# Antibody Fv design against a lipoyl-binding domain-containing protein

The target is a lipoyl-binding domain-containing protein from an Actinomycetes bacterium.

Target sequence: MIEVFVPEMENEGQDVYIVDWFKEVGDSISEGDPLLEVMTDKANIEIPSPVTGTLTARNFEIDDRVTPGAALAAIEPA

Starting Fv, numbered sequentially along each chain: VH: EVQLVESGGGLVKPGGSLRLSCAASGFTFDRYHMHWVRQAPGKGLEWVSSITSLGYRAYYADSVKGRFTISRDNSGNSLFLQMNSLRVEDTAVYYCAREHYDRTESGLVGFIYNWGQGTLVTVSS VL: QSVLTQTPSASGTPGQRVTISCSGSRSSFGSDGIYWFQQFPGAAPQLLIYRGDIRSSGVPARFSGSKSDTSASLAISGLRSEDEAHYYCAAREDRNSRHVFGGGTKVTVL

Predicted complex (target, then binder):
């Protein structure tokens, strides 16, 4: 199981919010494919999947404030 | 200063098509969800469509689903509405509008804040 | 069909208080709170109130909002002739980027 996080540079003391999800739990995803969009103080950014596999958890809903350091999602590698 | 300028309105026959454009300036365009809202002559405001800041998801009012397509070009600071299979009841002023988010401890709170001046679409035989 | 219901009209004389109501379903109101627009003839709408009761920048204190889970109101105290306009309530649905507007209220200053 591989966890997905906000990139460290964007997570440096910043509030981060979920703007959109591009995959549902149970969907297949390839490495580098868009997984979700987050809002930071400076930009809206796309977060890609780090691996090819199946999305097994979405830990936040659209509009949620992300808990600092929390995993956004979990992916079961193929 | 936020500016939104619509164009592309005009007279079109029922069943025809039009493409509306909105030029955005004065803000970082790819940070904001964008909307089309319309107002028929002498009538109230009707939300038509929205698109997320990066363009991966779009939403439509039931009255326009399958006929209208919202899109955006973030490098060109532009929002679009492709309107197909137009009907007389689509006659309205179409506004480009920007969503503002308040970022709160409980999450994002969204509301439409900035508006363009509108472009008139008349659907008539 | 609009899922937010507004009274269609309201009137008062200068100096009076006018109150406009907006009601809807729980899903239509969402957790964001209602926001309100003022619109003069021939002009684009302008934001007055957001999150139910917070005035937008530059909006006079005589405009005030109230909120609950399924209803909201906009009050105009000290009514002035320049307040004659259409007023719309609006809401964003939770967890998406859909919005809904009320049918509008025409305020007439007598």
């Amino acid at each position: 199981m591989i966890e997905v996080f906000v990139p460290e540079m964007e997570n440096e003391g910043q509030d981060v919010y979920i703007v959109d999800w591009f995959k549902e739990v149970g969907d297949s995803i390839s490495e580098g494919d868009p997984l979700l969009e987050v809002m930071t103080d400076k930009a809206n950014i796309e977060i890609p999947s780090p691996v090819t596999g199946t999305l097994t958890a979405r830990n936040f809903e659209i509009d949620d404030r992300v808990t600092p350091g929390a995993a956004l999602a979990a992916i079961e590698p193929a | 200063e936020v500016q939104l300028v619509e164009s592309g309105g005009g007279l079109v026959k029922p069943g025809g098509s039009l493409r509306l454009s909105c030029a955005a300036s004065g803000f970082t365009f790819d940070r904001y969800h964008m909307h089309w809202v319309r107002q028929a002559p002498g009538k109230g405001l009707e939300w038509v469509s929205s698109i997320t800041s990066l363009g991966y998801r779009a939403y439509y009012a039931d009255s326009v689903k399958g006929r209208f397509t919202i899109s955006r070009d973030n490098s060109g600071n532009s929002l679009f509405l492709q309107m197909n299979s137009l009907r007389v009841e689509d006659t309205a002023v179409y506004y480009c509008a920007r969503e503002h988010y308040d970022r709160t401890e409980s999450g994002l709170v969204g509301f439409i804040y900035n508006w363009g001046q509108g472009t008139l679409v008349t659907v008539s035989s | 069909q609009s899922v937010l219901t507004q009274t269609p009209s309201a009137s008062g004389t200068p100096g009076q208080r006018v109150t406009i109501s907006c009601s809807g379903s729980r899903s239509s109101f969402g957790s964001d709170g209602i926001y309100w627009f003022q619109q003069f003839p021939g002009a684009a709408p302008q934001l007055l109130i957001y999150r139910g009761d917070i005035r937008s920048s530059g909006v006079p204190a005589r405009f005030s909002g109230s909120k609950s889970d399924t209803s909201a109101s906009l009050a105009i105290s000290g009514l002035r002739s320049e307040d004659e306009a259409h007023y719309y309530c609006a809401a964003r649905e939770d967890r998406n980027s859909r919005h809904v507007f009320g049918g509008g209220t025409k305020v007439t200053v007598l």

Every structure and outcome described here comes from computation rather than measurement.

## Heavy Arg57Gln and light Arg95Lys

Heavy Arg57 forms a salt bridge with target Asp20 and hydrogen-bonds to the Trp21 backbone, while light Arg95 pairs with target Glu61 and Asp64. According to the prediction, changing them to glutamine and lysine makes the antibody no better or worse at holding the target, so the starting design remains the current lead.

Light Lys95 keeps the bridge to target Glu61, and heavy Gln57 rests against target Phe22. Heavy Tyr59 picks up a hydrogen bond to target Asp20, which may offset the losses.

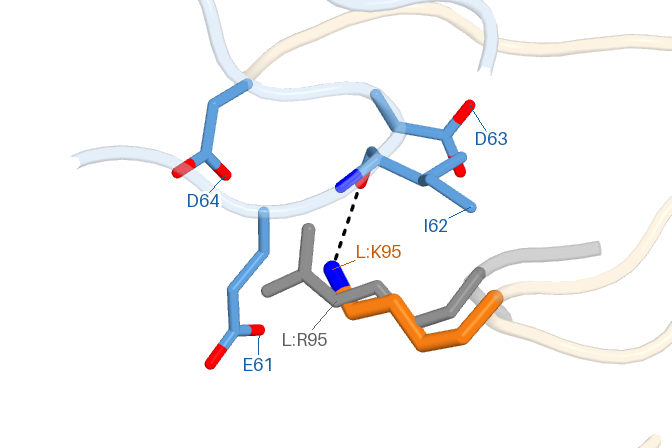
Light Arg95Lys near target Glu61 and Asp64, with the old side chain gray, the new one orange and target residues blue. Each close-up shows one of several predicted models, with close polar atoms joined by dashes; only those that persist from model to model count as bonds in the text.

## Heavy Arg103Val and light Asn96Asp

Heavy Arg103, in CDR-H3, lies against target Tyr17 and Met39 and pairs with Asp41. Light Asn96 has no lasting contact. These changes are expected to weaken the complex, and neither is kept.

Heavy Val103 reaches only target Tyr17, and light Asp96 stays out of contact. Valine probably lacks both the length and the charge this site favors, though adding an acid against an acidic target may also hurt.

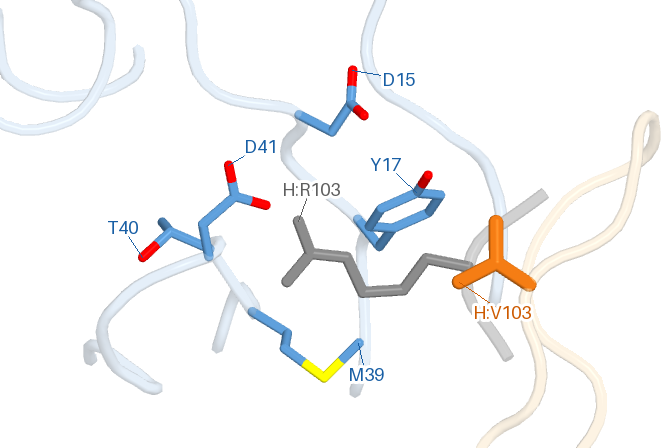
Heavy Arg103Val with target Tyr17, Met39 and Asp41.

## Heavy Arg31Pro and heavy Leu108Tyr

Heavy Arg31, in CDR-H1, hydrogen-bonds to the backbone of target Thr40 and Lys42. Heavy Leu108 nestles against target Tyr17 and Met39 and makes a main-chain hydrogen bond with Asp63. With these changes, the modelled interaction is severely undermined, and the current lead stands.

The mutant has no reliable docked arrangement to inspect. Proline cannot donate arginine's hydrogen bonds and tyrosine may crowd the leucine site, so either could be responsible.

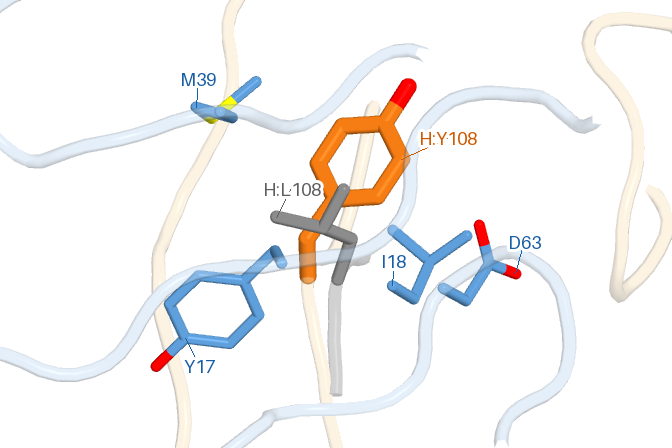
Heavy Leu108Tyr with target Tyr17, Met39 and Asp63.

## Heavy Leu54Ile and heavy Tyr56Met

In CDR-H2, heavy Leu54 lies across target Glu37 and Glu46, while heavy Tyr56 covers target Phe22 and Pro34 and hydrogen-bonds to Glu46. Changing both strongly disfavors predicted binding, and the mutant is dropped.

Its placement on the target is too uncertain to show why. Isoleucine branches closer to the backbone and methionine lacks a flat ring, so the fit may suffer even though both are hydrophobic.

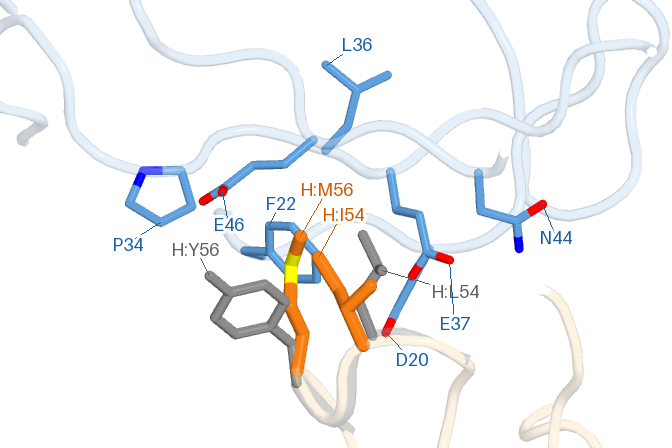
Heavy Leu54Ile and Tyr56Met, laid onto the earlier design's pose, near target Phe22, Pro34, Glu37 and Glu46.

## Heavy Thr52Pro and heavy Gly110Arg

Heavy Thr52 only grazes target Asp20 and Glu37, and heavy Gly110 makes no consistent contact. The mutant is predicted to engage the target more strongly than the current lead does, and it takes over as lead.

Heavy Arg110 forms a salt bridge with target Asp63, a plausible source of the gain. Heavy Pro52 still makes little contact, but it may stiffen CDR-H2, where heavy Leu54 now meets target Asn44 and heavy Tyr59 bonds to target Asp20. The two contributions cannot be separated.

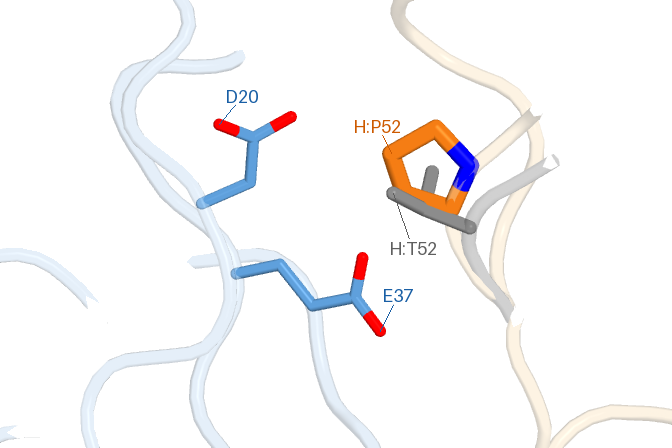
Heavy Thr52Pro beside target Asp20 and Glu37.

## Heavy Tyr59Ala and light Arg92Asn

Heavy Tyr59 hydrogen-bonds to target Asp20, and light Arg92, in CDR-L3, pairs with target Asp63. According to the prediction, these changes make the antibody far worse at holding the target, so they are discarded.

Heavy Ala59 loses contact, and light Asn92 merely brushes target Asp63. Each aspartate loses a polar partner, which likely accounts for the drop.

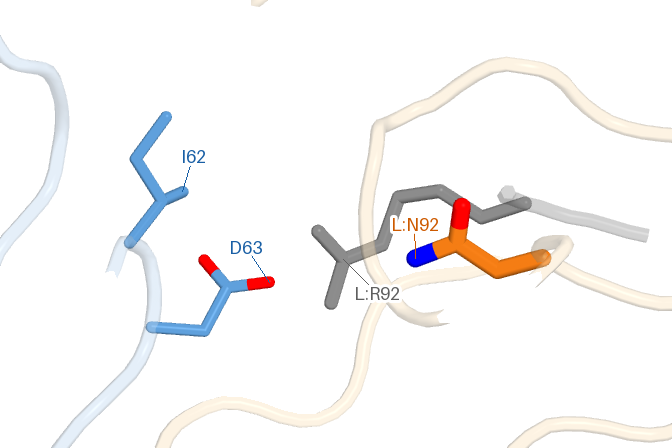
Light Arg92Asn beside target Ile62 and Asp63.

## Heavy Gly107Gln and light Arg92Leu

Heavy Gly107 sits at the fringe of target Tyr17 and the Asp63 to Arg65 loop, where light Arg92 makes its salt bridge. The changes are expected to weaken the complex greatly, and the current lead stays.

No dependable pose emerges. Leucine cannot pair with a carboxylate, so losing the light-chain charge is a reasonable suspicion, but the glutamine cannot be cleared.

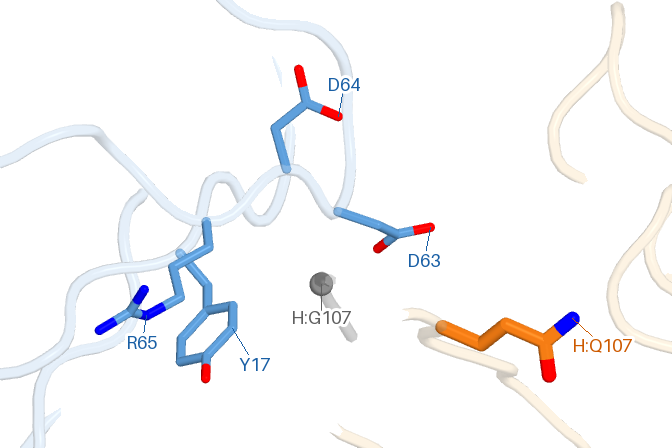
Heavy Gly107Gln, laid onto the earlier design's pose, near target Tyr17, Asp63, Asp64 and Arg65.

## Heavy Arg31Ser and heavy Gly107Asn

In the current lead, heavy Arg31 hydrogen-bonds to the target backbone from Thr40 to Lys42 and to Asn44, while heavy Gly107 skims the target's Asp63 loop. With serine and asparagine in their places, the computed interaction is badly undermined, and neither is retained.

Heavy Ser31 holds only target Asn44, through its own backbone. Heavy Asn107 settles against target Asp63, and heavy Ser106 gains a main-chain bond with target Arg65. Since CDR-H3 gains contacts, the missing arginine is the likelier cause.

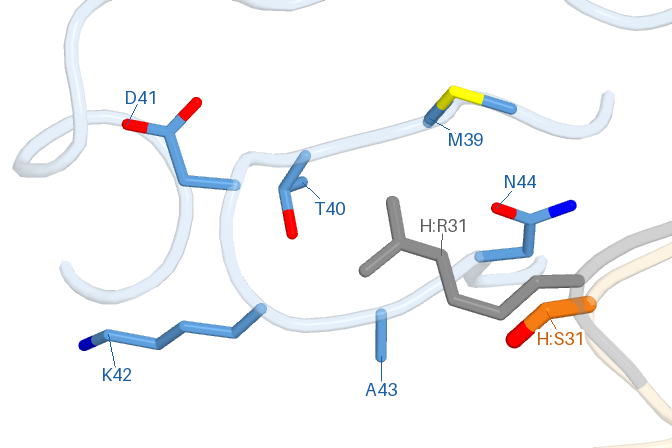
Heavy Arg31Ser beside the target segment from Met39 to Asn44.

## Heavy Arg103Lys and heavy Gly107Lys

Heavy Arg103 runs past target Tyr17 and Met39 to pair with Asp41, and heavy Gly107 has only glancing contacts around target Asp63. Placing lysine at both CDR-H3 positions favors predicted binding, and this mutant becomes the current lead.

Heavy Lys103 preserves the salt bridge and Met39 packing on the target that valine lost. Heavy Lys107 leans on target Asp63, and heavy Ser106 again bonds to target Arg65. Asparagine gave similar contacts, so the difference may lie in keeping heavy Arg31, in extra positive charge near an acidic loop, or in heavy Lys103 itself.

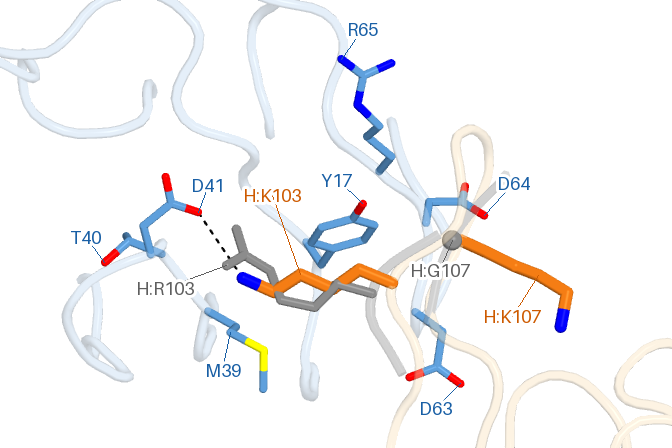
Heavy Arg103Lys and Gly107Lys with target Tyr17, Met39, Asp41 and Asp63.

## Heavy Ser53Thr and heavy Leu108Gln

Heavy Ser53 hydrogen-bonds to target Glu37 and Asn44, and heavy Leu108 sits among target Tyr17, Met39 and Asp63. In the model, this mutant engages the target far less strongly than the current lead does and is set aside.

Heavy Gln108 retains only target Tyr17, and heavy Thr53 keeps target Glu37 but loses Asn44. A polar amide probably suits the aromatic and methionine surface poorly, while threonine's extra methyl may disturb CDR-H2.

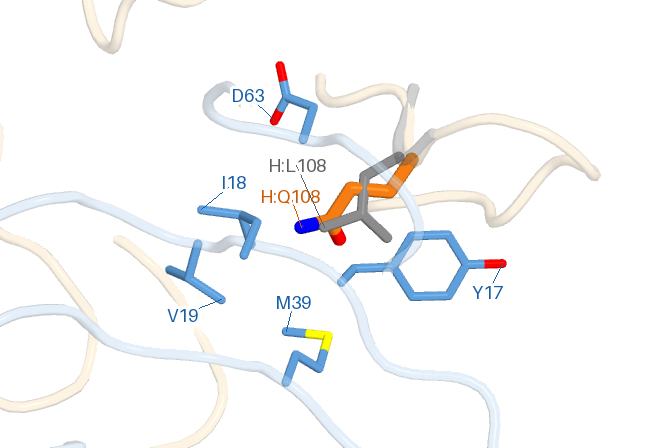
Heavy Leu108Gln with target Tyr17, Met39 and Asp63.

## Heavy Pro52Leu and heavy Leu54Tyr

Heavy Pro52 lightly contacts target Asp20 and Glu37, while heavy Leu54 spans target Glu37 and the Asn44 to Glu46 strand. According to the prediction, the larger residues make the antibody worse at holding the target, and they are not kept.

Heavy Leu52 gains packing against target Asp20 and Phe22. Heavy Tyr54 bonds to the target's Asn44 backbone but gives up Glu37 and Ile45. The added bulk seems to cost more in fit than the new contacts repay.

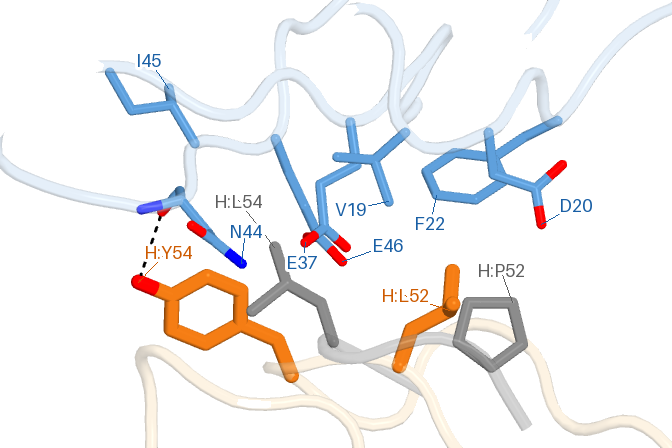
Heavy Pro52Leu and Leu54Tyr with target Asp20, Phe22, Glu37, Asn44 and Glu46.

## Heavy Arg57Ile and heavy Thr104Val

Heavy Arg57 now bonds to the target's Trp21 backbone, covers Phe22 and pairs with Glu24. The backbone of heavy Thr104 bonds to target Tyr17. These changes are expected to weaken the complex sharply, so the current lead holds.

Heavy Ile57 keeps only target Phe22, and heavy Val104 loses contact. Glutamine was tolerated at heavy position 57 in the starting design, so the cost may come from the valine, from isoleucine specifically, or from the arginine mattering more in this lead.

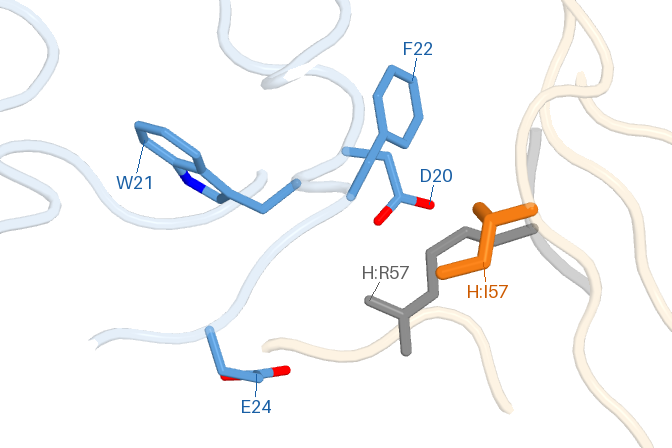
Heavy Arg57Ile near target Trp21, Phe22 and Glu24.

## Heavy Arg31Ile and heavy Tyr56Leu

Heavy Arg31 grips the target backbone from Thr40 to Lys42, and heavy Tyr56 lies over target Phe22, Pro34 and Glu46. With these two aliphatic replacements, the predicted interaction is undermined, and the mutant is dropped.

Heavy Ile31 touches target Asn44 without any hydrogen bond, and heavy Leu56 misses target Pro34. Simple packing apparently cannot replace the arginine's donors, the ring's breadth, or both.

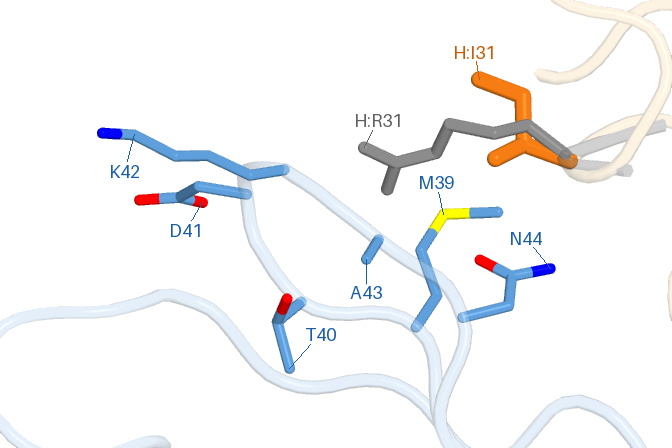
Heavy Arg31Ile beside the target segment from Met39 to Asn44.

## Heavy Tyr101Thr and heavy Leu108Arg

Both residues press against target Met39, and heavy Leu108 also holds target Tyr17 and Asp63. These CDR-H3 changes strongly disfavor modelled binding and are not carried forward.

Heavy Thr101 still meets target Met39, but heavy Arg108 leaves target Asp63 and pairs with Asp41. The antibody shifts, and heavy Arg31 loses its bonds to target Thr40 and Lys42. The new salt bridge appears to come at the expense of the surrounding interface.

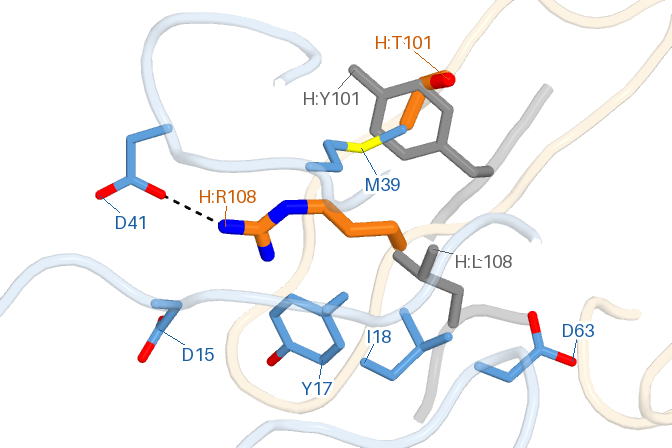
Heavy Tyr101Thr and Leu108Arg with target Tyr17, Met39, Asp41 and Asp63.

## Heavy Asp30Ser and heavy Tyr101Phe

Heavy Asp30 just reaches target Asn44, and heavy Tyr101 rests on target Met39. The mutant is computed to engage the target about as strongly as the current lead, which stays in place.

Heavy Ser30 and Phe101 reproduce the old contacts, suggesting that neither the carboxylate nor the tyrosine hydroxyl contributes much.

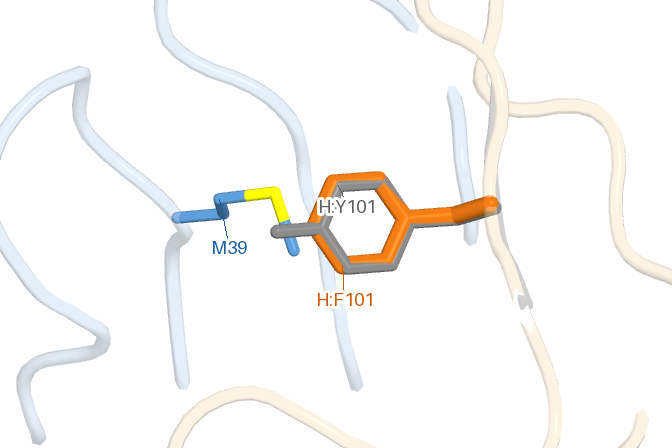
Heavy Tyr101Phe beside target Met39.

## Heavy Tyr59Phe and heavy Arg110Ser

Heavy Tyr59 hydrogen-bonds to target Asp20, and heavy Arg110 pairs with target Asp63. According to the prediction, the changes leave the antibody much worse at holding the target, and both are rejected.

Heavy Phe59 scarcely meets target Asp20, and heavy Ser110 makes no stable contact. Here the tyrosine hydroxyl does have a partner, so its removal probably matters, although the lost salt bridge could also explain the drop.

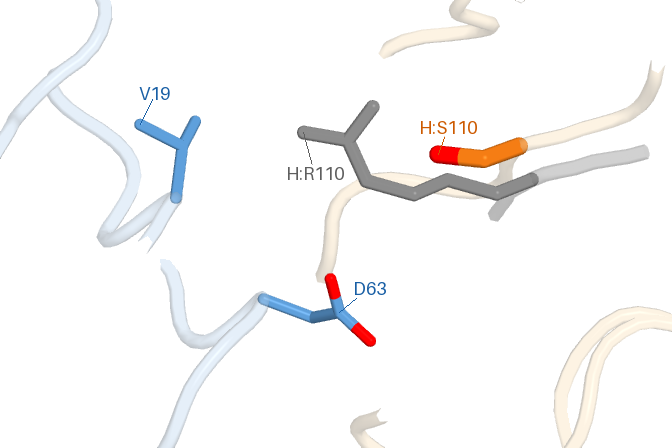
Heavy Arg110Ser near target Val19 and Asp63.

## Light Arg92Lys and light Ser97Gln

In CDR-L3, light Arg92 pairs with target Asp63, while light Ser97 has no regular partner. These changes are expected to strengthen the complex, and the mutant becomes the current lead.

Light Lys92 keeps the salt bridge. Light Gln97 reaches the target's Val19 backbone and Asp20, hydrogen-bonding to both, and heavy Tyr59 now also packs against that aspartate. Glutamine's longer reach is the natural explanation, though the lysine may contribute.

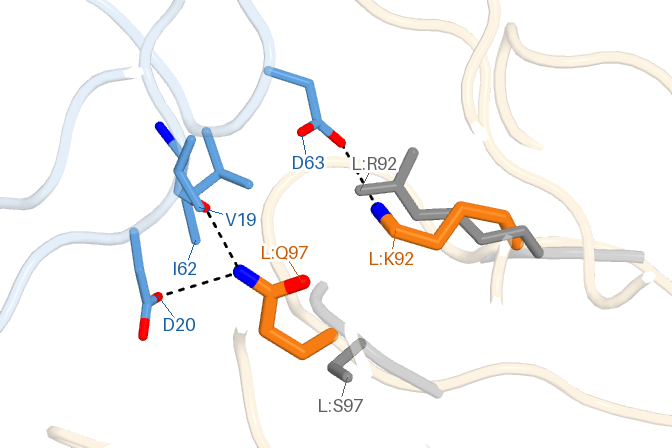
Light Arg92Lys and Ser97Gln with target Val19, Asp20 and Asp63.

## Heavy Asp30Glu and heavy Tyr59Asp

Heavy Asp30 lies at the edge of target Asn44, and heavy Tyr59 both covers and bonds to target Asp20. With these changes, the modelled interaction is greatly undermined, and the current lead is retained.

Heavy Glu30 remains peripheral, while heavy Asp59 loses contact. Swapping a hydrogen-bond donor for a negative charge near target Asp20 is the likely problem.

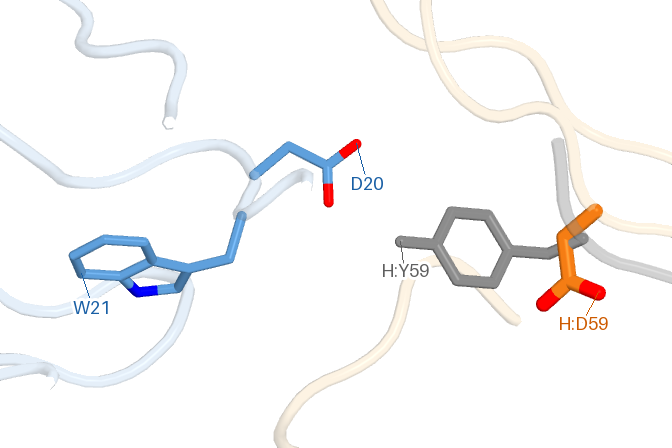
Heavy Tyr59Asp near target Asp20 and Trp21.

## The resulting design

The best design carries heavy Thr52Pro, Arg103Lys, Gly107Lys and Gly110Arg with light Arg92Lys and Ser97Gln. It is predicted to bind far better than the starting Fv, and its interface is modelled with confidence.

Final sequence: VH: EVQLVESGGGLVKPGGSLRLSCAASGFTFDRYHMHWVRQAPGKGLEWVSSIPSLGYRAYYADSVKGRFTISRDNSGNSLFLQMNSLRVEDTAVYYCAREHYDKTESKLVRFIYNWGQGTLVTVSS VL: QSVLTQTPSASGTPGQRVTISCSGSRSSFGSDGIYWFQQFPGAAPQLLIYRGDIRSSGVPARFSGSKSDTSASLAISGLRSEDEAHYYCAAKEDRNQRHVFGGGTKVTVL

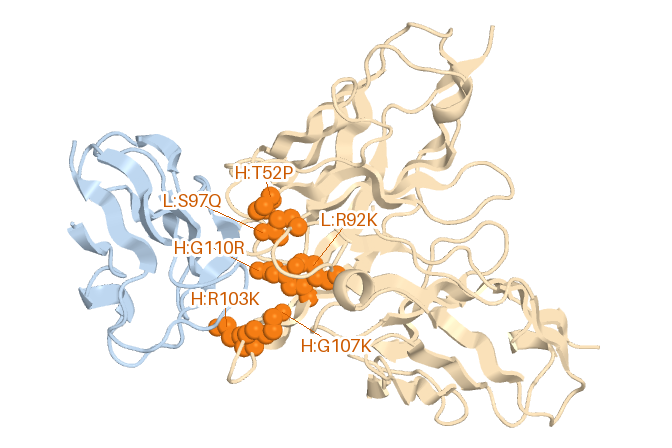
The final complex, with the target pale blue, the antibody pale orange and side chains that differ from the start as orange spheres.

## What this target wants from a binder

The predictions favor positive charges and hydrogen-bond donors placed around the target's acids. Target Asp63 is best served by arginine at heavy 110 and a basic residue at light 92, with heavy Lys107 alongside. Target Asp41 suits a long basic side chain at heavy 103, and target Asp20 suits heavy Tyr59 and light Gln97. Heavy Arg31 supplies donors to the target backbone at Thr40 and Lys42.

Packing is just as particular. The models prefer leucine at heavy 108 against target Tyr17 and Met39, and accept tyrosine or phenylalanine at heavy 101. In CDR-H2 they favor heavy Pro52, Ser53, Leu54, Tyr56 and Arg57 across the surface around target Phe22, Glu37 and Glu46.

They argue against shortening or neutralizing the basic residues at heavy 31, 103 and 110 and light 92, removing the hydroxyl or adding an acid at heavy 59, enlarging heavy 52 and 54, and putting polar or bulkier residues at heavy 108. Because the changes come in pairs, each preference is an inference, firmest at heavy 31, 59 and 108, where several different replacements all accompany weaker predicted binding.